# A nanobody against a DUF433 domain-containing protein

## The site

A surface that mixes hydrocarbon with charge poses a double problem: a binder must cover the nonpolar groups without stranding the charged ones away from water. The site considered here, on a DUF433 domain-containing protein from Actinomycetota, sets valines, alanines and an isoleucine among arginines and acidic residues. All structures and changes in binding come from a computer's assessment of each variant's interface, not from measurement.

Target sequence: MRQRLSEGARRAHMPERTLAQRYVEEGLRHDAHPLIQFLDGPSGRRASLVGRGLNVWEVVATVRDNEGSINEAAEYLQIPIGLVEAAVAYYGEYRDEVDAEIELNEAEYERGRAAAIAGEQALRG

Starting nanobody: QVQLQESGGGLVQAGGSLRLSCAASGSISGSYWLTWYRQAPGKQREWVATMFRSGRAIYASSVEGRFTLSRDNAKNTVYLQMNSLKPEDTAVYYCNLLTRSGDYWGQGTQVTVSS

Computed backbone of the complex, before any changes:
């Protein structure tokens, strides 16, 4: 165990104690939220839906933009309502963290949303 | 502008029940993502439950099966029915309404559960 922790900390460019604390915290969070995993991404470590290419912050931003409609968010994201609910449950517990992730990624989120709206209008035309 | 008013808190014996109310005034068109949080002294704020626009609700595992959200649209009020209360449920309870235009909080209501 100690050698794997040391190697992991070296690869992650952080102290062993810091990496161990992260693993314990993420493990506890996963026990409480079994449909949520933690992945490295361009803007850092973040919560994500297991088995999907969607971060929790993306799902929450989508529910917010659909005025709290989990049906509309699930339809837009093409995922089951249960996964939207899992993301919102995680958000309820770690609200400040997820809000910060939304803010950090706001420009990318808004570009994707604008492109989707324009595409739908063109298809209707 | 939305204003939220919590009520229904108080002192109750372990095993007892309370019903909290979150009454909204003003315009809340198109949005109904209402969340209850609680905060005990010296602890971080804890998520309790969320009600979606449809009326469907999700709950923190610590309260699932004991707490139930419901809604009275005529009174523009969401209720949190708290049964089988435990001393660890002691906290100030806050309602939060998250809309597209804003993030609104009530002032909180104290719930104290004695053994």
């Amino acid at each position: 165990m100690r050698q794997r922790l040391s190697e992991g900390a070296r690869r992650a460019h952080m102290p062993e104690r810091t990496l161990a604390q992260r693993y314990v915290e993420e493990g506890l969070r996963h026990d409480a939220h079994p449909l949520i995993q933690f992945l490295d991404g361009p803007s850092g470590r973040r919560a994500s839906l297991v088995g999907r290419g969607l971060n929790v912050w993306e799902v929450v931003a989508t529910v917010r933009d659909n005025e709290g409609s989990i049906n509309e968010a699930a339809e837009y994201l093409q995922i089951p309502i249960g996964l939207v609910e899992a993301a919102v449950a995680y958000y309820g517990e770690y609200r400040d963290e997820v809000d910060a992730e939304i803010e950090l990624n706001e420009a990318e989120y808004e570009r994707g949303r604008a492109a989707a709206i324009a595409g739908e209008q063109a298809l209707r035309g | 502008q939305v204003q939220l008013q919590e009520s229904g808190g108080g002192l109750v014996q372990a095993g007892g029940s309370l019903r909290l109310s979150c009454a909204a005034s003003g315009s809340i068109s198109g949005s109904y993502w209402l969340t209850w949080y609680r905060q005990a002294p010296g602890k971080q704020r804890e998520w309790v439950a969320t009600m979606f626009r449809s009326g469907r609700a999700i709950y923190a595992s610590s309260v699932e099966g004991r707490f139930t959200l419901s809604r009275d649209n005529a009174k523009n009020t969401v209720y949190l029915q708290m049964n089988s209360l435990k001393p660890e449920d002691t906290a100030v309870y806050y309602c939060n309404l998250l809309t597209r235009s804003g993030d609104y909080w009530g002032q909180g209501t104290q719930v104290t559960v004695s053994s």

Numbering is sequential along each chain rather than by an antibody scheme. Replacements are always in the binder, and target residues are identified as such.

In the starting model, binder W33 in CDR1 lies against target V60, V63, R64, G68, V88 and Y91. In CDR2, F52 covers target I70 and V88, I58 rests on the helix bearing target E85, V88 and A89, and R53 and R56 pair with glutamates. Binder Y37, N96 and D103 engage target R95. Each trial is compared with the current lead, initially this design.

## CDR1 and CDR3 at the hydrophobic patch

Trial 1 combines G30V, T50I and R100M and is predicted to be strongly deleterious. No reliable complex emerges. In the lead, G30 and T50 only graze target E67 and V88, so branched side chains may crowd these spots. Removing the charge of R100, which lies near target R113, does not rescue the combination.

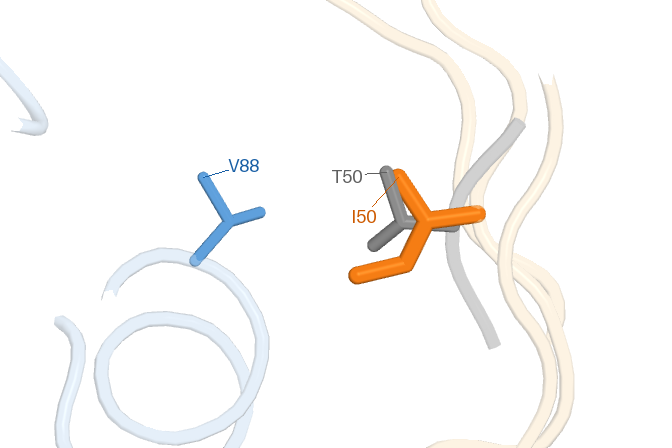
T50I beside target V88, with the old side chain gray, the new one orange and target residues blue. The close-ups each come from a single predicted structure, whose polar contacts are dashed; the discussion ignores those that don't recur across predictions.

In trial 2, G30S, W33E and L98R are likewise predicted to be highly deleterious. The binder cannot be placed with confidence. Plausibly, glutamate is a poor substitute for an indole among the target's valines, and arginine at 98 is repelled by target R64, against which the leucine packs.

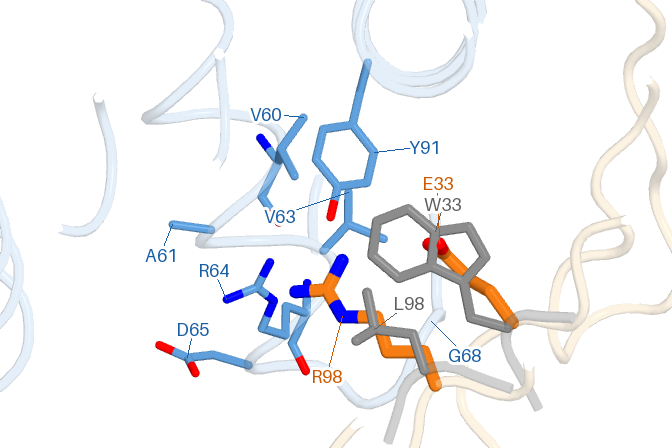
W33E and L98R laid onto the earlier pose, near target V60, V63, R64 and Y91.

Trial 3 introduces W33F, R100G and S101G, with a predicted beneficial effect. The smaller ring keeps target V63, V88 and Y91 while releasing V60, R64 and G68. Neither CDR3 glycine makes a steady contact, but the like-charge approach to target R113 disappears. Either a better ring fit or relieved repulsion could contribute. This variant becomes the current lead.

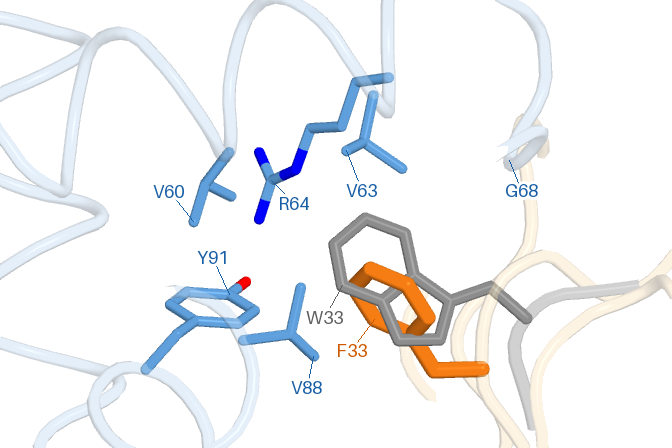
W33F among target V60, V63, R64, V88 and Y91.

For trial 4, with Y32L, F33R, F52Y and G100R, the prediction is severely deleterious. The model finds no convincing pose. The set removes the ring lying on target E67 and G68, brings a charge and a hydroxyl to the hydrophobic patch, and restores the arginine at 100, so the blame cannot be apportioned.

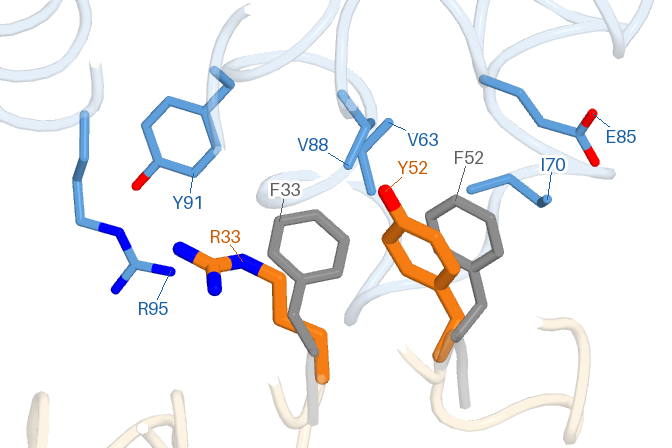
F52Y and F33R laid onto the earlier pose, near target V63, I70, V88 and Y91.

## The patch and its polar rim

Trial 5 makes Y32F, I58F and L98Q, together predicted to be strongly deleterious. Locally, much looks favorable: F32 adds packing on target R64, and Q98 hydrogen-bonds to target R64 and Y91, which leucine only brushes. However, F58 retains just target E85, while framework Y37 loses its bond to target R95 and W47 leaves target A89. The larger ring at 58 may disturb how the framework sits.

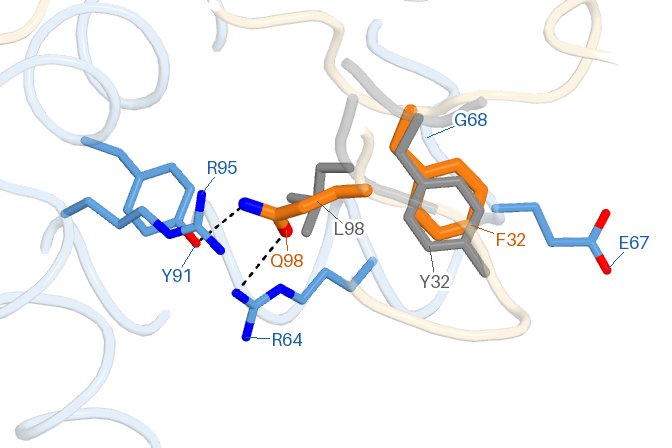
Y32F and L98Q with target R64, E67, G68, Y91 and R95.

The replacements of trial 6, F33W, R53K, L98Y and D103L, are predicted to be very deleterious. No dependable structure results. Leucine cannot maintain the salt bridge from D103 to target R95, and larger rings at both 33 and 98 may compete for room near target Y91.

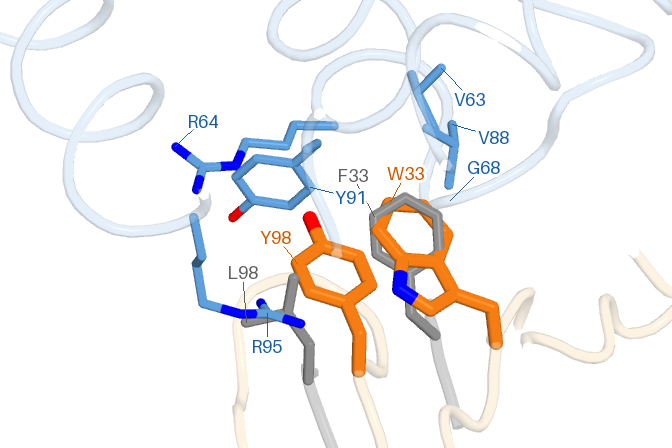
F33W and L98Y laid out near target V63, R64, Y91 and R95.

Trial 7 tests Y32L, I58K, N96E and L98M, and a large deleterious effect is predicted. The pose is unresolved. Glutamate at 96 might in principle pair with target R95, but it arrives alongside a lysine where isoleucine covers target V88 and A89, a probable mismatch.

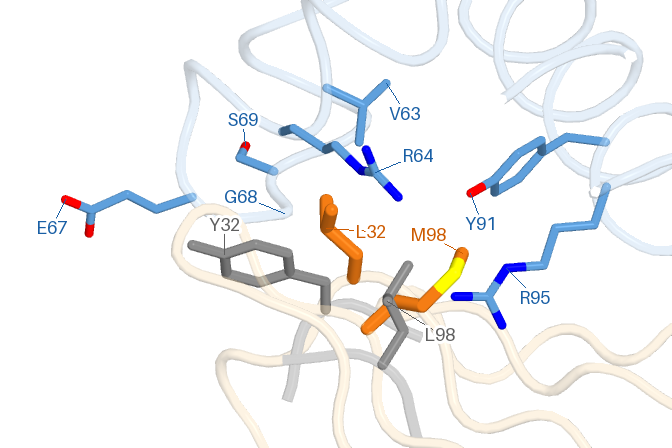
Y32L and L98M near target R64, E67, G68 and Y91.

With F33L, F52R and D103P, trial 8 is predicted to be sharply deleterious. No arrangement of the complex is trustworthy. Both rings covering target V88 are gone, as is the carboxylate facing target R95, and proline may also distort CDR3.

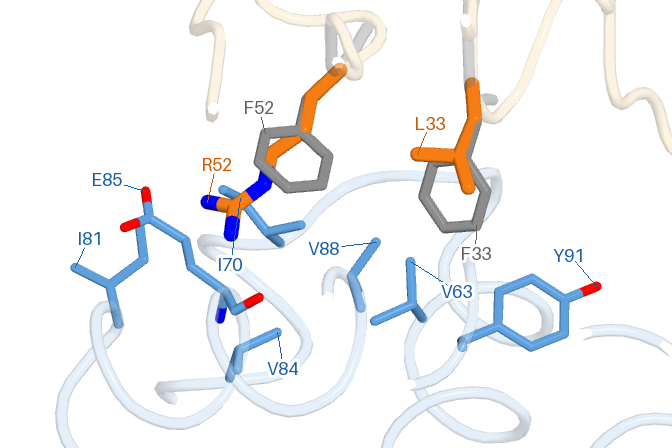
F52R and F33L laid onto the earlier pose, near target V63, I70, V88 and Y91.

Trial 9 brings together Y32L, F33R and I58S, for a strongly deleterious prediction. Again the binder has no credible placement. A charged residue at 33 and a small polar one at 58 would presumably leave the surface around target V88 poorly covered.

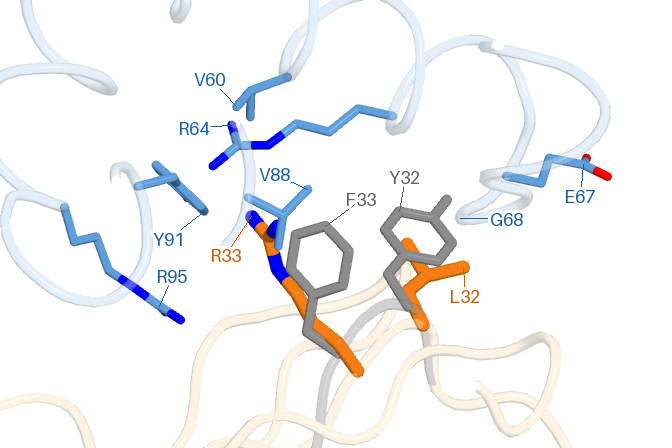
F33R and Y32L laid onto the earlier pose, near target R64, E67, V88 and Y91.

In trial 10, G30N, Y32F and L98Q are predicted to be beneficial. F32 packs on target R64, E67 and G68. Q98 hydrogen-bonds to target R64 and Y91 and lies against R95, suggesting that an uncharged amide suits this polar rim. Binder R53 also gains packing on target G68, while N30 makes no lasting contact. Trial 5 has the same replacements at 32 and 98, so the contrast arises from keeping I58, adding N30, or both. The variant takes over as the current lead.

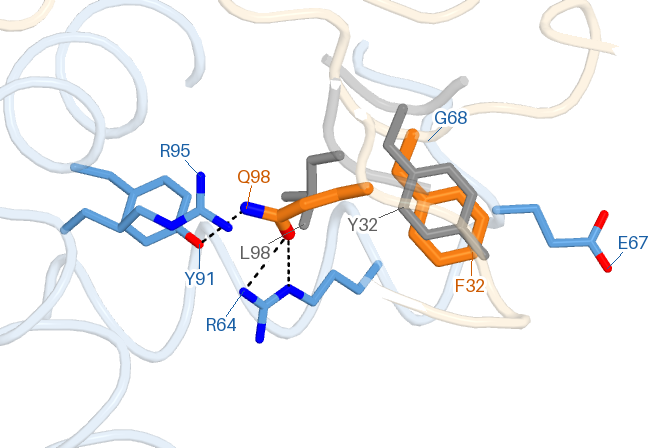
Y32F and L98Q against target R64, E67, Y91 and R95.

## CDR2 and its CDR1 neighbors

Trial 11 applies F32Y, F52D, R56P and N96G and is predicted to be severely deleterious. It yields no well-defined complex. Aspartate replaces a ring that lies near target I70 and the like-charged E85, while proline and glycine cannot supply the side-chain bonds to target E85 and R95.

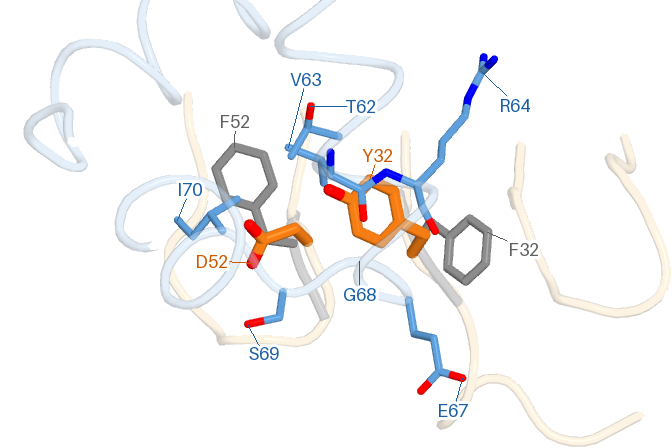
F32Y and F52D laid onto the earlier pose, near target R64, E67, G68 and I70.

For R53K, I58F and T99S in trial 12, the predicted effect is strongly deleterious. K53 keeps a hydrogen bond to the backbone of target E67 but loses the arginine's salt bridge and packing, and S99 stays clear of the target. F58 touches target E85 and A89 but not V88. As in trial 5, the Y37 bond to target R95 and the W47 contact with target A89 vanish.

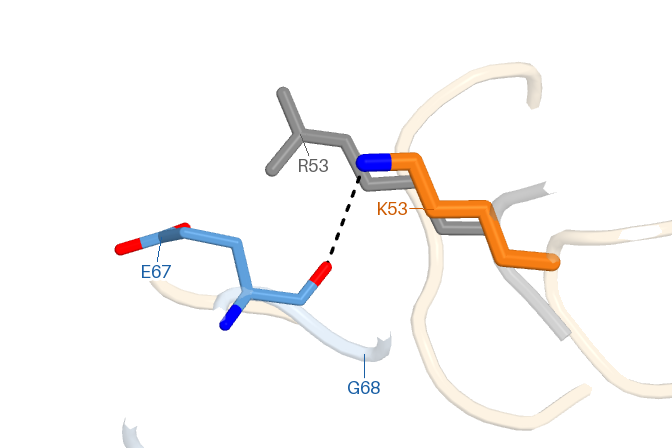
R53K beside target E67 and G68.

Trial 13, comprising F32S, F52R and Q98R, is predicted to be highly deleterious. The model settles on no firm pose. Aromatic cover is withdrawn from target G68 and I70, and arginine at 98 would likely face repulsion from target R64 and R95.

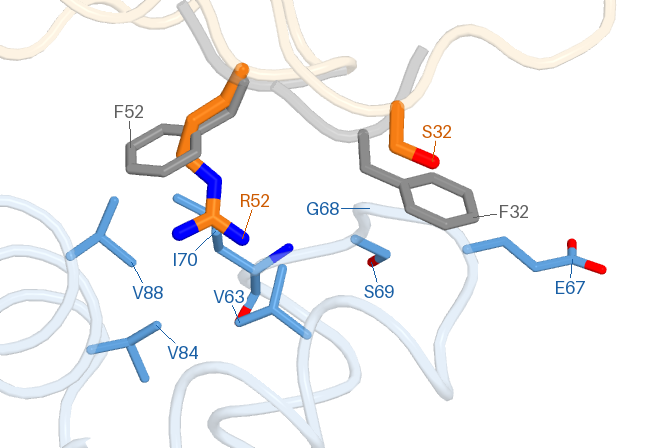
F52R and F32S laid onto the earlier pose, near target E67, G68, I70 and V88.

In trial 14, A57T, I58F and T99S give a strongly deleterious prediction. Neither T57 nor S99 contacts the target steadily, and F58 holds only target A89. Binder Y37 trades its hydrogen bond to target R95 for packing, W47 leaves target A89, and R53 loses its salt bridge to target E67. The recurring framework losses point toward F58, although it is never tested alone.

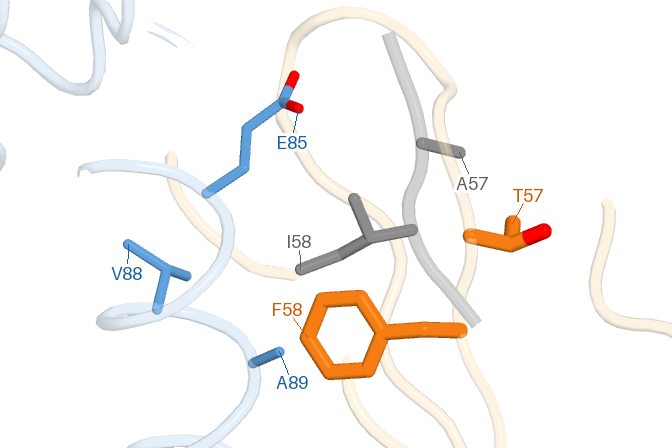
I58F and A57T near target E85, V88 and A89.

Trial 16 and the one preceding it share this lead as their reference. Trial 15 makes F33M, R53M and I58N, predicted to be very deleterious. No reliable pose survives. Flexible methionine may cover the target's valines less well than a ring and cannot pair with target E67, while asparagine puts polarity against target V88 and A89.

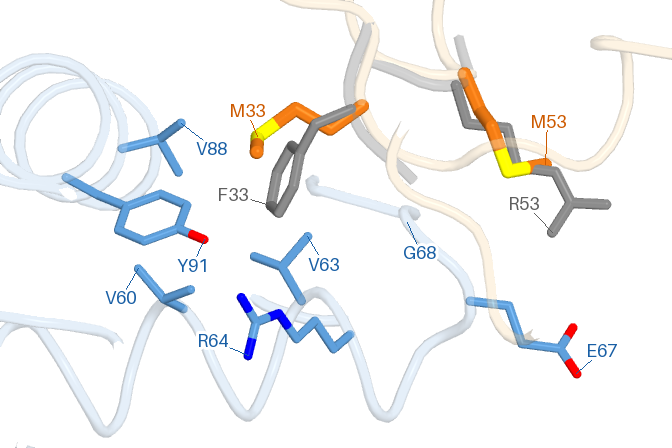
F33M and R53M laid onto the earlier pose, near target V63, E67, V88 and Y91.

Trial 16 combines S31I, R53K, I58F and T99S and is predicted to be beneficial. F58 now lies along target E85, A86 and A89. F33 exchanges target Y91 for G68 and I70, and F32 leaves target R64 and E67 while gaining S69. K53 has no steady partner, and S99 just reaches target E67. Only S31I separates this variant from trial 12, so it makes the difference in this background. Since I31 has no steady contact itself, its role is unexplained, though it may reshape CDR1 and let the binder seat differently. This design becomes the current lead.

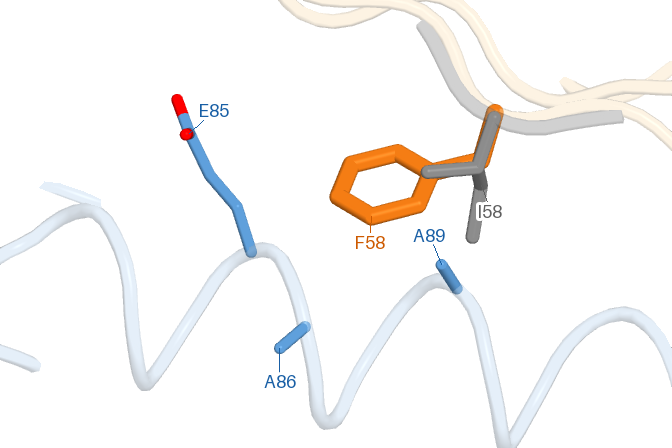
I58F against target E85, A86 and A89, with the old binder laid onto the new pose.

## The contacts around target E67 and V88

The CDR3 replacements G100Y, G101L and D103F of trial 17 are predicted to be strongly deleterious. In the lead, G100 forms a backbone-to-backbone hydrogen bond with target E67 and D103 pairs with target R95. The new rings only skim those residues, and L101 has no stable contact. The pose shifts, taking F33 off target V63 and G68, so added bulk seems a poor exchange for specific polar bonds.

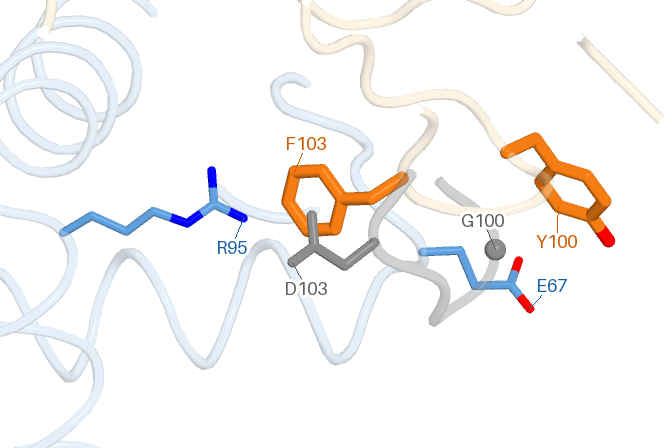
D103F and G100Y beside target R95 and E67.

Trial 18 makes F33L, F52L and G100N, with a large deleterious effect predicted. Both leucines reach target V88, but neither holds I70, and L33 also gives up V63 and G68. N100 packs on target E67 without the backbone bond. The binder moves, and new contacts from F32 and Q98 to target R64 do not compensate.

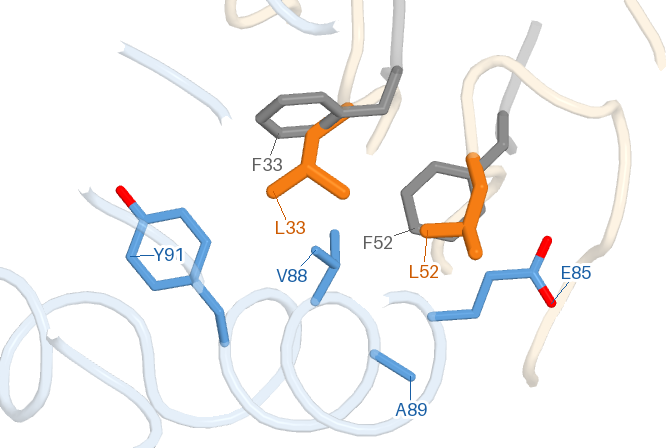
F33L and F52L near target E85, V88 and Y91, with the old binder laid onto the new pose.

## The assembled interface

The best design overall is that of trial 16. It carries G30N, S31I, Y32F, W33F, R53K, I58F, L98Q, T99S, R100G and S101G. Its interface is modelled with confidence, and its predicted binding is far better than that of the start.

Final sequence: QVQLQESGGGLVQAGGSLRLSCAASGSISNIFFLTWYRQAPGKQREWVATMFKSGRAFYASSVEGRFTLSRDNAKNTVYLQMNSLKPEDTAVYYCNLQSGGGDYWGQGTQVTVSS

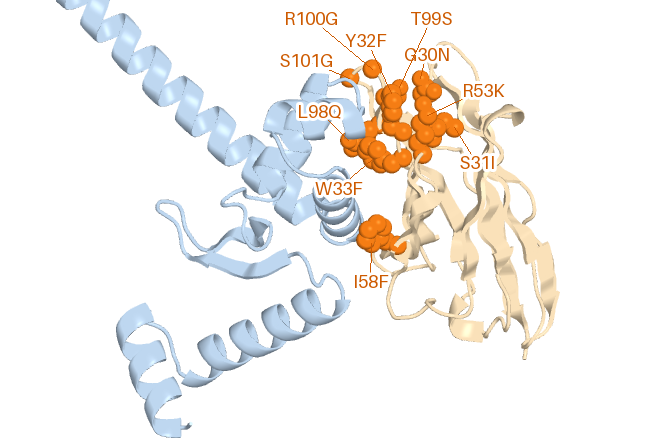
The final complex, with the target pale blue, the binder pale orange and side chains that differ from the start as orange spheres.

## What the target asks of a binder

The predictions favor phenylalanines at binder positions 33 and 52 over target V63, I70 and V88, with another at 32 on the loop at target G68 and S69. Position 58 needs a hydrophobic side chain against the helix at target A89: isoleucine serves, whereas phenylalanine is favored only in the variant that also carries I31.

Around this center, the favored partners are mostly polar. Binder S54 and R56 engage target E85, N96 and D103 hold target R95, Q98 bonds to target Y91, and the G100 backbone meets target E67. In the framework, Y37 and W47 lie against target G92, and R45 pairs with target D96.

The predictions disfavor combinations that put charge or leucine at 33 or 52, strongly polar residues at 58 or arginine at 98, and those that replace G100 or D103. Because every trial changes several residues, these preferences are inferences from combinations rather than rules for single positions.